# A nanobody against a phage tail assembly protein

The target was a phage tail assembly protein from Micrococcales. Its site was mostly helical, with an adjoining loop, and mixed hydrophobic side chains with charged ones.

The target sequence: MATRRTSEKPKYQVVDGKLHAQTPEGEIILPLRFKTKLIRAARDIKNGQGDELDQFFYIIDALGDFDTLAVIDELDFVEETTPLVMEFFKAFGEQQRATTGESRASSN

The starting nanobody: QVQLVESGGALVQPGGSLRLSCAASGFDAGYFSRRWYRQAPGKEREWVAGMSGLVRTPSYEDSVKGRFTISRDDARNTVYLQMNSLKPEDTAVYYCNVGVLNDYWGQGTQVTVSS

A model of the two together, with the target as the first chain:
Amino acid sequence: MATRRTSEKPKYQVVDGKLHAQTPEGEIILPLRFKTKLIRAARDIKNGQGDELDQFFYIIDALGDFDTLAVIDELDFVEETTPLVMEFFKAFGEQQRATTGESRASSN
Amino acid sequence: QVQLVESGGALVQPGGSLRLSCAASGFDAGYFSRRWYRQAPGKEREWVAGMSGLVRTPSYEDSVKGRFTISRDDARNTVYLQMNSLKPEDTAVYYCNVGVLNDYWGQGTQVTVSS
């Protein structure tokens, strides 16, 4: 049962085409627009068998943002890093759905 | 509850066709990589086909390329595996997986190719 609010910022939010994530180790801001070459390279990791974690770190490493990597490296893997990776891919995909007008699949 | 449910497995003759389905519930799997694996009797589970979450492109294990086609219906939160020109060596339990949820597997669906 939550008894107090400590922050008014949402945990994850897309602002000006970037994903903002609030973490115990600080705010992470990730771009959501990339050159085709980077996306194609990330897709091709492990002969196309790379999972989202593999692809996420390939992309983040390629951006060269060492300050962001330092924050991520201190996060709890299960409670913070995994949800961050999920939110990154969701935010990236939502840009595509917004431009095509495609609706989300229902979950029941 | 996150669930993956495979269906469509059956007994078919060599040369036949089947379409497998994998329905996801509890989250929108359309943002993520979708993968099919299979496990034949006495063998380890092996990757068969996948569709990248980033660019939605298919990839296939060499022995099924040209015969199997992975596709998706995001409105139904479902991925499919169309299997044509089936061979006895395709006999296996087929499993689907969502890459970001690597620990989540369906119960599998049995495909048997036999005369």
């Amino acid at each position: 049962m939550a008894t107090r609010r400590t922050s008014e910022k949402p945990k994850y939010q897309v602002v000006d085409g970037k994903l903002h994530a609030q973490t115990p180790e600080g705010e992470i801001i990730l771009p959501l627009r990339f050159k085709t070459k980077l996306i194609r390279a990330a897709r091709d990791i492990k002969n196309g068998q790379g999972d989202e974690l593999d692809q996420f770190f390939y992309i983040i490493d390629a951006l060269g943002d060492f300050d962001t990597l330092a924050v991520i490296d201190e996060l709890d893997f299960v409670e913070e890093t995994t949800p961050l990776v999920m939110e990154f891919f969701k935010a990236f995909g939502e840009q595509q759905r917004a431009t095509t007008g495609e609706s989300r699949a229902s979950s029941n | 509850q996150v669930q993956l449910v495979e269906s469509g497995g059956a007994l078919v003759q060599p040369g036949g066709s089947l379409r497998l389905s994998c329905a996801a519930s509890g989250f929108d799997a359309g943002y993520f990589s979708r993968r099919w694996y299979r496990q034949a009797p006495g063998k380890e589970r092996e990757w068969v086909a996948g569709m990248s979450g980033l660019v939605r492109t298919p990839s296939y294990e060499d022995s099924v390329k040209g015969r199997f086609t992975i596709s998706r219906d995001d409105a139904r939160n479902t991925v499919y595996l169309q299997m044509n020109s089936l061979k006895p060596e395709d006999t296996a339990v087929y499993y689907c997986n969502v890459g970001v949820l690597n620990d989540y597997w369906g119960q599998g669906t049995q495909v048997t190719v036999s005369s």

Every structure here was predicted, and every effect on binding was computed from the modelled interface rather than measured. Numbering ran sequentially along each chain, without an antibody scheme. Each trial altered the best design so far, which I'll call the working design.

## CDR1 and CDR2 along the helices

The first trial changed binder Phe27 to Trp, at a CDR1 position with no lasting contact with the target. The variant scored below the starting design and was dropped. It could not be placed reliably on the target, so no contacts explained the result.

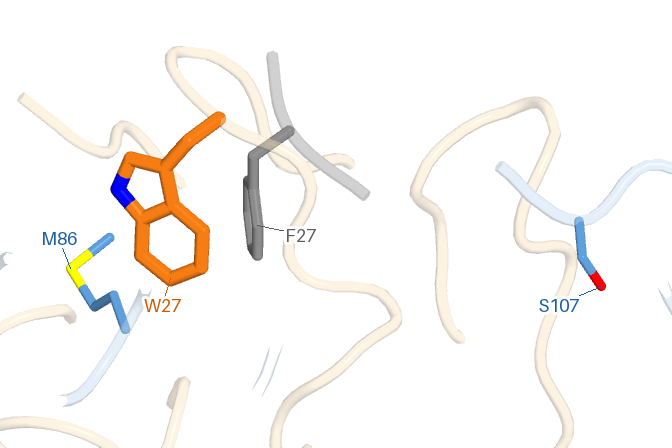
Phe27 to Trp with target Met86 and Ser107, showing the old side chain in gray, the new one in orange and target residues in blue. Only one of the repeated predictions is pictured each time, with dashes for its possible hydrogen bonds; the text counts only contacts that most of the models share.

Trial 2 paired Phe32 to Tyr in CDR1 with Arg56 to Thr in CDR2. The phenylalanine had rested against target Glu52, Met86 and Phe89, while the arginine had sat near another positive charge, target Arg97. The pair was predicted to bind better and entered the working design. Tyr32 kept the ring's contacts and added a hydrogen bond to the Met86 backbone, while Thr56 made no persistent contact. The new bond or relief of repulsion could have helped, but neither substitution was tried alone.

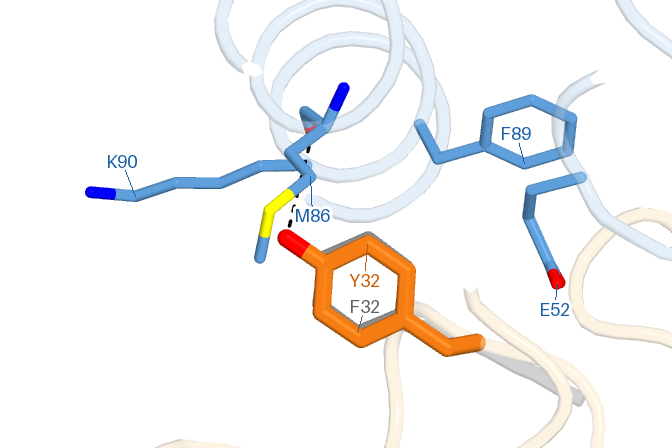
Phe32 to Tyr with target Glu52, Met86, Phe89 and Lys90.

Next came Val55 to Asp in CDR2, where the valine had leaned on target Arg43. This was predicted to boost binding greatly, and it was kept. Asp55 formed a salt bridge with Arg43, which also gained a contact with binder Leu54 and a hydrogen bond with binder Thr57. The opposite charge probably held the flexible arginine where the rest of the loop could engage it.

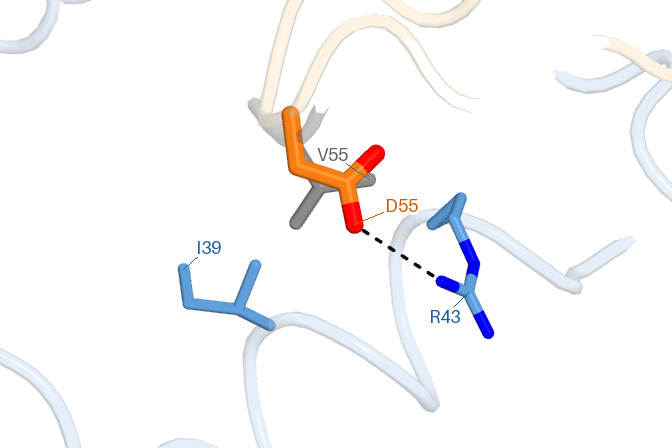
Val55 to Asp with target Ile39 and Arg43.

Trial 4 changed Gly30 to Ile in CDR1, where the glycine had only grazed target Arg97. It scored above the working design and was carried forward. The isoleucine touched Arg97 just as lightly, so the contacts did not explain the gain.

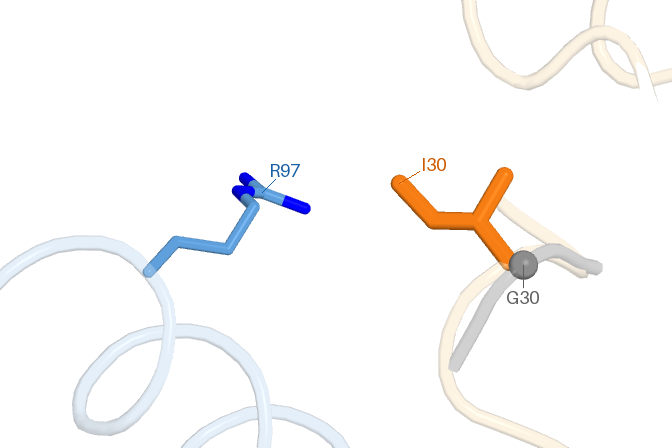
Gly30 to Ile with target Arg97.

Trial 5 combined Thr56 to Arg and Thr57 to Tyr in CDR2. Thr56 had no regular partner, whereas Thr57 lay against target Arg43 and hydrogen-bonded to it. Predicted binding was essentially unchanged, and neither substitution was kept. Tyr57 still touched Arg43 but lost the hydrogen bond, and Arg56 formed a salt bridge with target Glu102 while approaching the like charge of Arg97. Binder Asp55 also settled against target Ile39 and Arg43, as binder Ser52 lost contact with Arg43. Gains and losses may have cancelled.

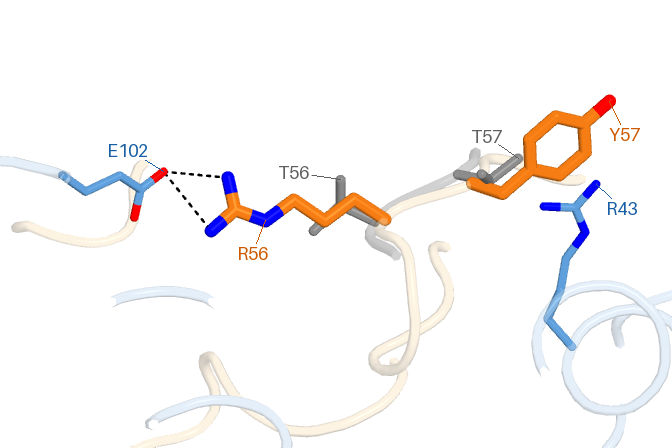
Thr56 to Arg and Thr57 to Tyr with target Arg43 and Glu102.

## The target's loop and the helix beside it

Trial 6 changed Arg35 to His in CDR1, where the arginine had hydrogen-bonded to the backbone of target Gln49. The variant scored about level with the working design, which stayed as it was. His35 rested against Gln49, apparently a fair exchange for the bond.

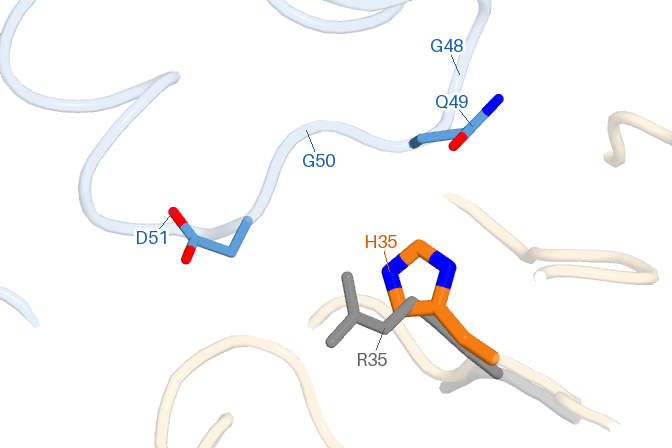
Arg35 to His with target Gly48, Gln49, Gly50 and Asp51.

Then came Tyr31 to Pro, also in CDR1. The tyrosine had stretched along target Lys90, Gly93, Glu94 and Arg97, with a hydrogen bond to Glu94. This variant was expected to be a much weaker binder. Proline reached only Lys90, and the hydrogen bond from binder Arg35 moved to the backbone of target Gly50. Proline was probably too small to cover the helix, and it may also have bent the binder's loop.

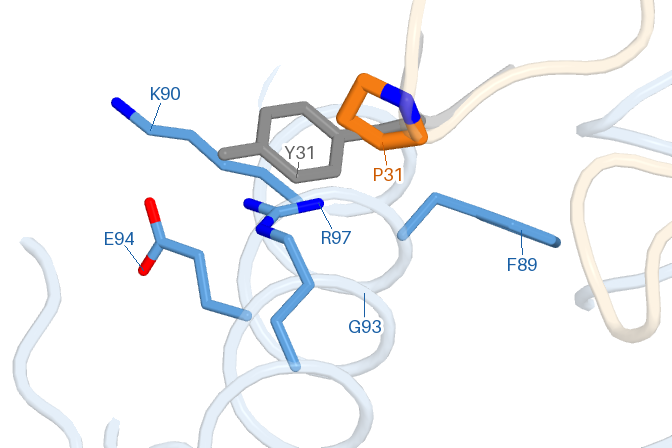
Tyr31 to Pro with target Phe89, Lys90, Gly93, Glu94 and Arg97.

In CDR3, trial 8 changed Gly99 to Asn, where the glycine had brushed target Asp51 and Glu52. The substitution was predicted to destabilize the complex severely. Asn99 made the same faint contacts, but binder Val100 lost its backbone hydrogen bond to Glu52, and binder Asn102 its bond to Asp51. The added side chain seemed to rearrange CDR3, and new contacts from binder Leu101 to target Leu53 and Thr82 did not compensate.

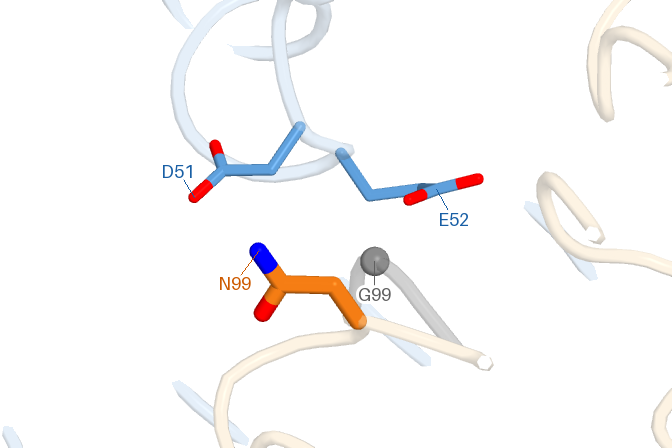
Gly99 to Asn with target Asp51 and Glu52.

Trial 9 joined Ser33 to Val in CDR1 with Val100 to Lys in CDR3. Both original residues had made backbone hydrogen bonds to target Glu52. The serine also bonded to it through its hydroxyl, and the valine touched Glu52 and target Met86. The variant scored far below the working design. The backbone bonds survived, but Val33 met Glu52 without a hydroxyl, Lys100 lay against target Asp51, and the nanobody shifted, losing hydrogen bonds to target Gln49 and Asp51. Either substitution could have been responsible.

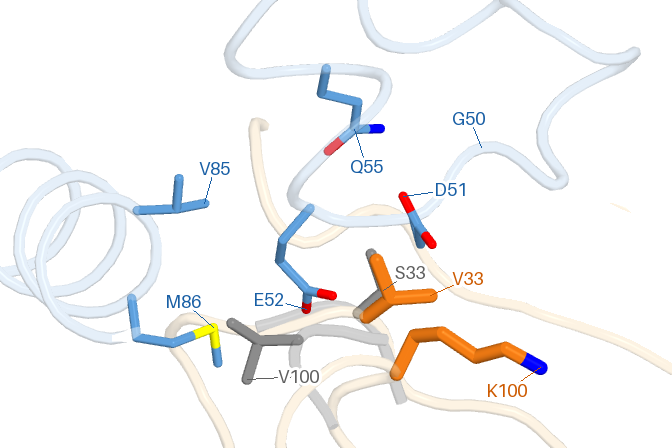
Ser33 to Val and Val100 to Lys with target Asp51, Glu52, Met86 and nearby residues.

Trial 10 changed binder Ser33 to Phe, again replacing the serine bonded to target Glu52. It was predicted to bind far worse. No dependable arrangement of the complex emerged, but a bulky ring unable to donate a hydrogen bond plausibly made a poor neighbor for the carboxylate.

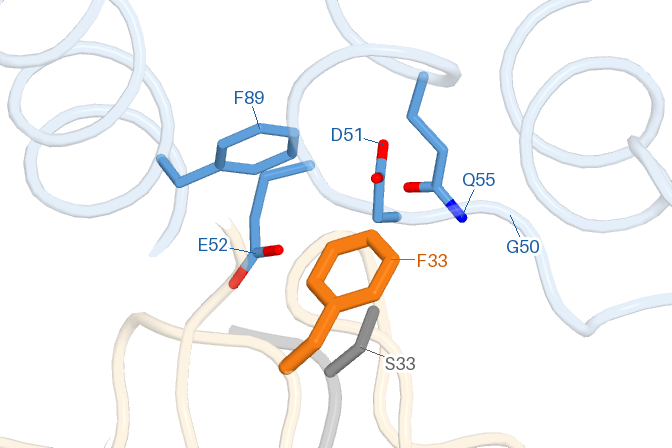
Ser33 to Phe with target Gly50, Asp51, Glu52, Gln55 and Phe89.

## The hydrophobic patch

Trial 11 changed Leu54 to Ser in CDR2. The leucine had nestled among target Ile39, Ala42, Arg43, Gln55, Phe89 and Phe92. The substitution was predicted to diminish binding sharply. Serine held none of those contacts, and binder Ser52 and Thr57 both let go of Arg43. A small polar group presumably could not fill this largely nonpolar patch or steady the surrounding loop.

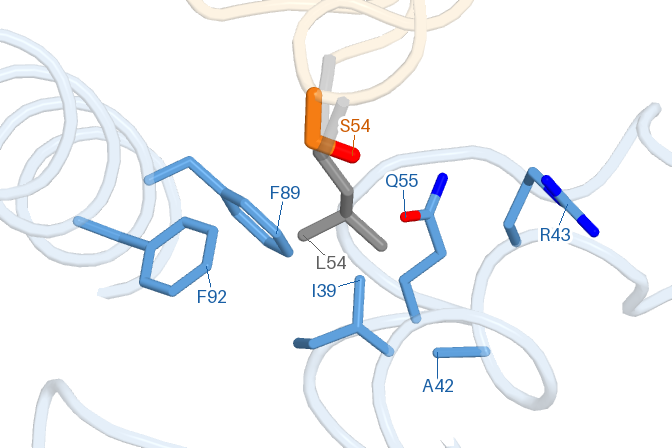
Leu54 to Ser with target Ile39, Ala42, Arg43, Gln55, Phe89 and Phe92.

## Around target Gln49, Glu52 and Met86

Trial 12 combined binder Arg35 to His with Thr56 to Arg. Arg35 had bonded to the backbone of target Gln49, while Thr56 had no consistent contact. The variant was predicted to bind about equally well and was not adopted. His35 again leaned on Gln49, and Arg56 again approached target Arg97, suggesting that this repulsion cost little.

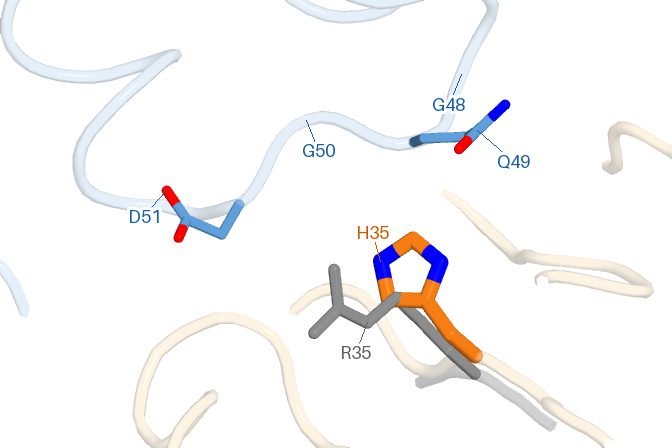
Arg35 to His with target Gly48, Gln49, Gly50 and Asp51.

In trial 13, binder Ser33 to Tyr replaced the short hydroxyl-bearing partner of target Glu52 with a long one. The result scored far below the working design. Tyr33 kept the backbone bond to Glu52, but its side chain reached target Gln49 and hydrogen-bonded to the Gly48 backbone. The nanobody moved, and its Val100 lost the bond to Glu52. Taken with valine and phenylalanine, this suggested that the position needed both small size and a hydroxyl.

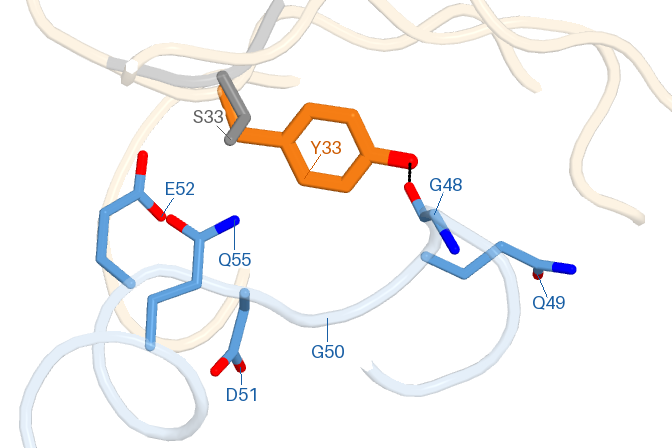
Ser33 to Tyr with target Gly48, Gln49, Glu52 and nearby residues.

Trial 14 made the binder substitutions Tyr32 to Lys and Val100 to Arg. Both old residues had touched target Glu52 and Met86, and the tyrosine had also met Phe89 and bonded to the Met86 backbone. Together, the changes were predicted to destabilize the complex greatly. The nanobody's placement became uncertain. Perhaps long, charged chains could not replace the nonpolar contacts, even beside an acidic residue.

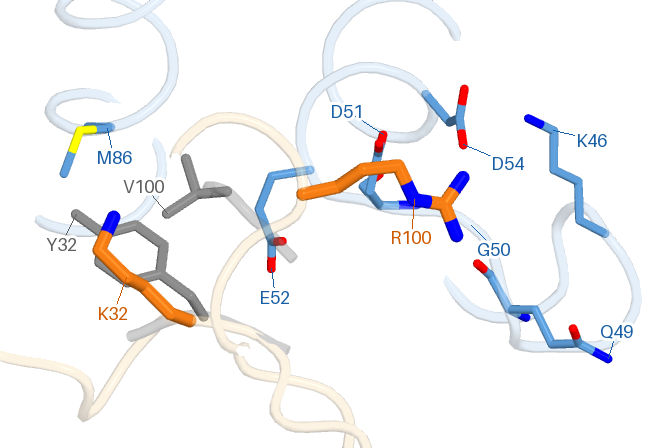
Tyr32 to Lys and Val100 to Arg, overlaid on the working design's pose, with target Asp51, Glu52, Met86 and nearby residues.

Trial 15 changed binder Gly99 to Glu, at the position that had skimmed target Asp51 and Glu52. A far weaker binder was expected from this substitution. The complex could not be modelled with confidence, though crowding and repulsion from those acidic residues were both plausible causes.

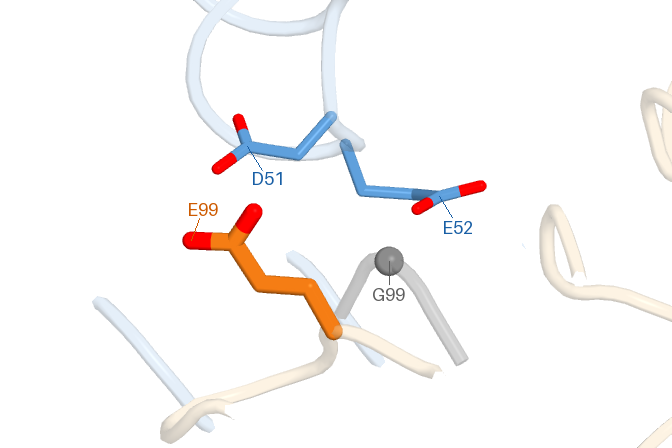
Gly99 to Glu, overlaid on the working design's pose, with target Asp51 and Glu52.

Trial 16 paired binder Tyr32 to Met with Gly99 to Asn, replacing the ring against target Glu52, Met86 and Phe89 and the glycine beside Asp51 and Glu52. The variant was predicted to bind much worse, and it had no trustworthy placement. Asn99 had already been costly alone, so methionine's share remained unknown.

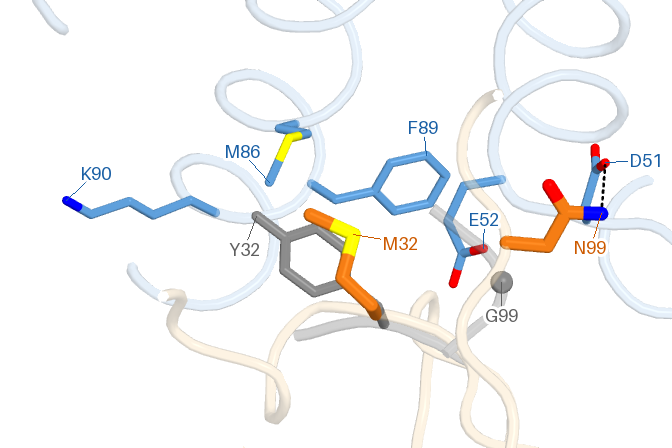
Tyr32 to Met and Gly99 to Asn with target Asp51, Glu52, Met86, Phe89 and Lys90.

Trial 17 changed binder Tyr32 to Ile, exchanging that same ring, with its bond to the target Met86 backbone, for a branched side chain. This was predicted to diminish binding greatly. Ile32 scarcely reached target Glu52 and Phe89, and binder Asn102 lost its bond to target Asp51. Hydrophobicity apparently was not enough without the ring's reach and flat surface.

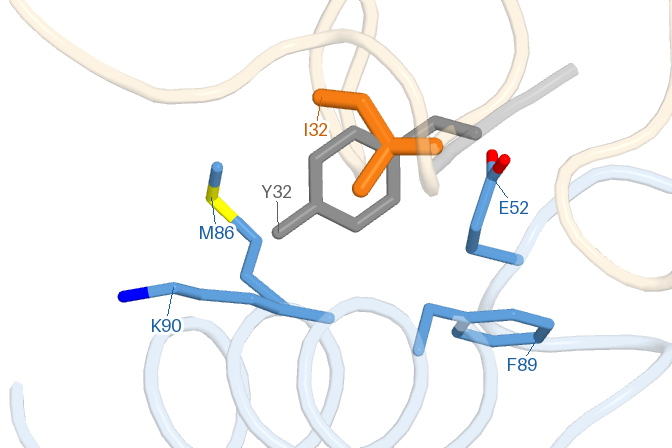
Tyr32 to Ile with target Glu52, Met86, Phe89 and Lys90.

## The whole interface

The best design was the one reached in trial 4, carrying Gly30 to Ile, Phe32 to Tyr, Val55 to Asp and Arg56 to Thr. It scored far above the start, with a confidently predicted interface.

Its sequence: QVQLVESGGALVQPGGSLRLSCAASGFDAIYYSRRWYRQAPGKEREWVAGMSGLDTTPSYEDSVKGRFTISRDDARNTVYLQMNSLKPEDTAVYYCNVGVLNDYWGQGTQVTVSS

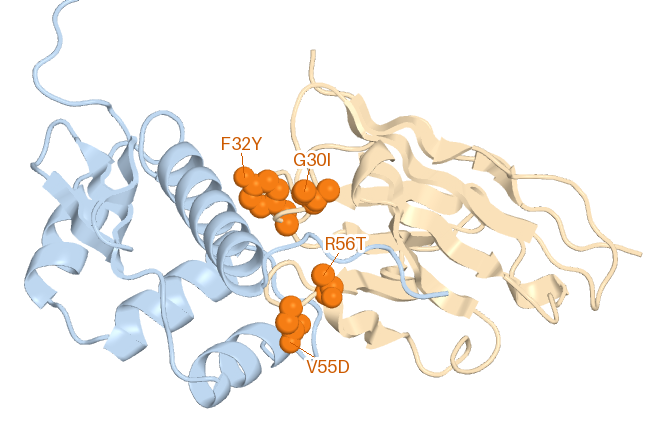
The final complex, with the target in pale blue, the binder in pale orange and side chains that differ from the start as orange spheres.

So what did this target want from a binder? In CDR1, the predictions favored aromatic rings with hydrogen-bonding tips, Tyr31 along the helix bearing target Glu94 and Tyr32 against target Met86 and Phe89. In CDR2, they favored hydrophobic Leu54 in the nonpolar patch and acidic Asp55 facing target Arg43. Around target Glu52, they favored the small hydroxyl of binder Ser33 and a CDR3 with Gly99 and Val100, whose backbone could bond to that carboxylate.

Isoleucine was preferred to glycine at binder position 30 for unclear reasons, while positions 35, 56 and 57 tolerated the changes tried. The predictions argued against tryptophan at 27, removing the rings at 31 or 32, enlarging 33 or 99, and putting a small polar residue at 54. Positive charge at 100 also looked unpromising, although it was only tried alongside other substitutions.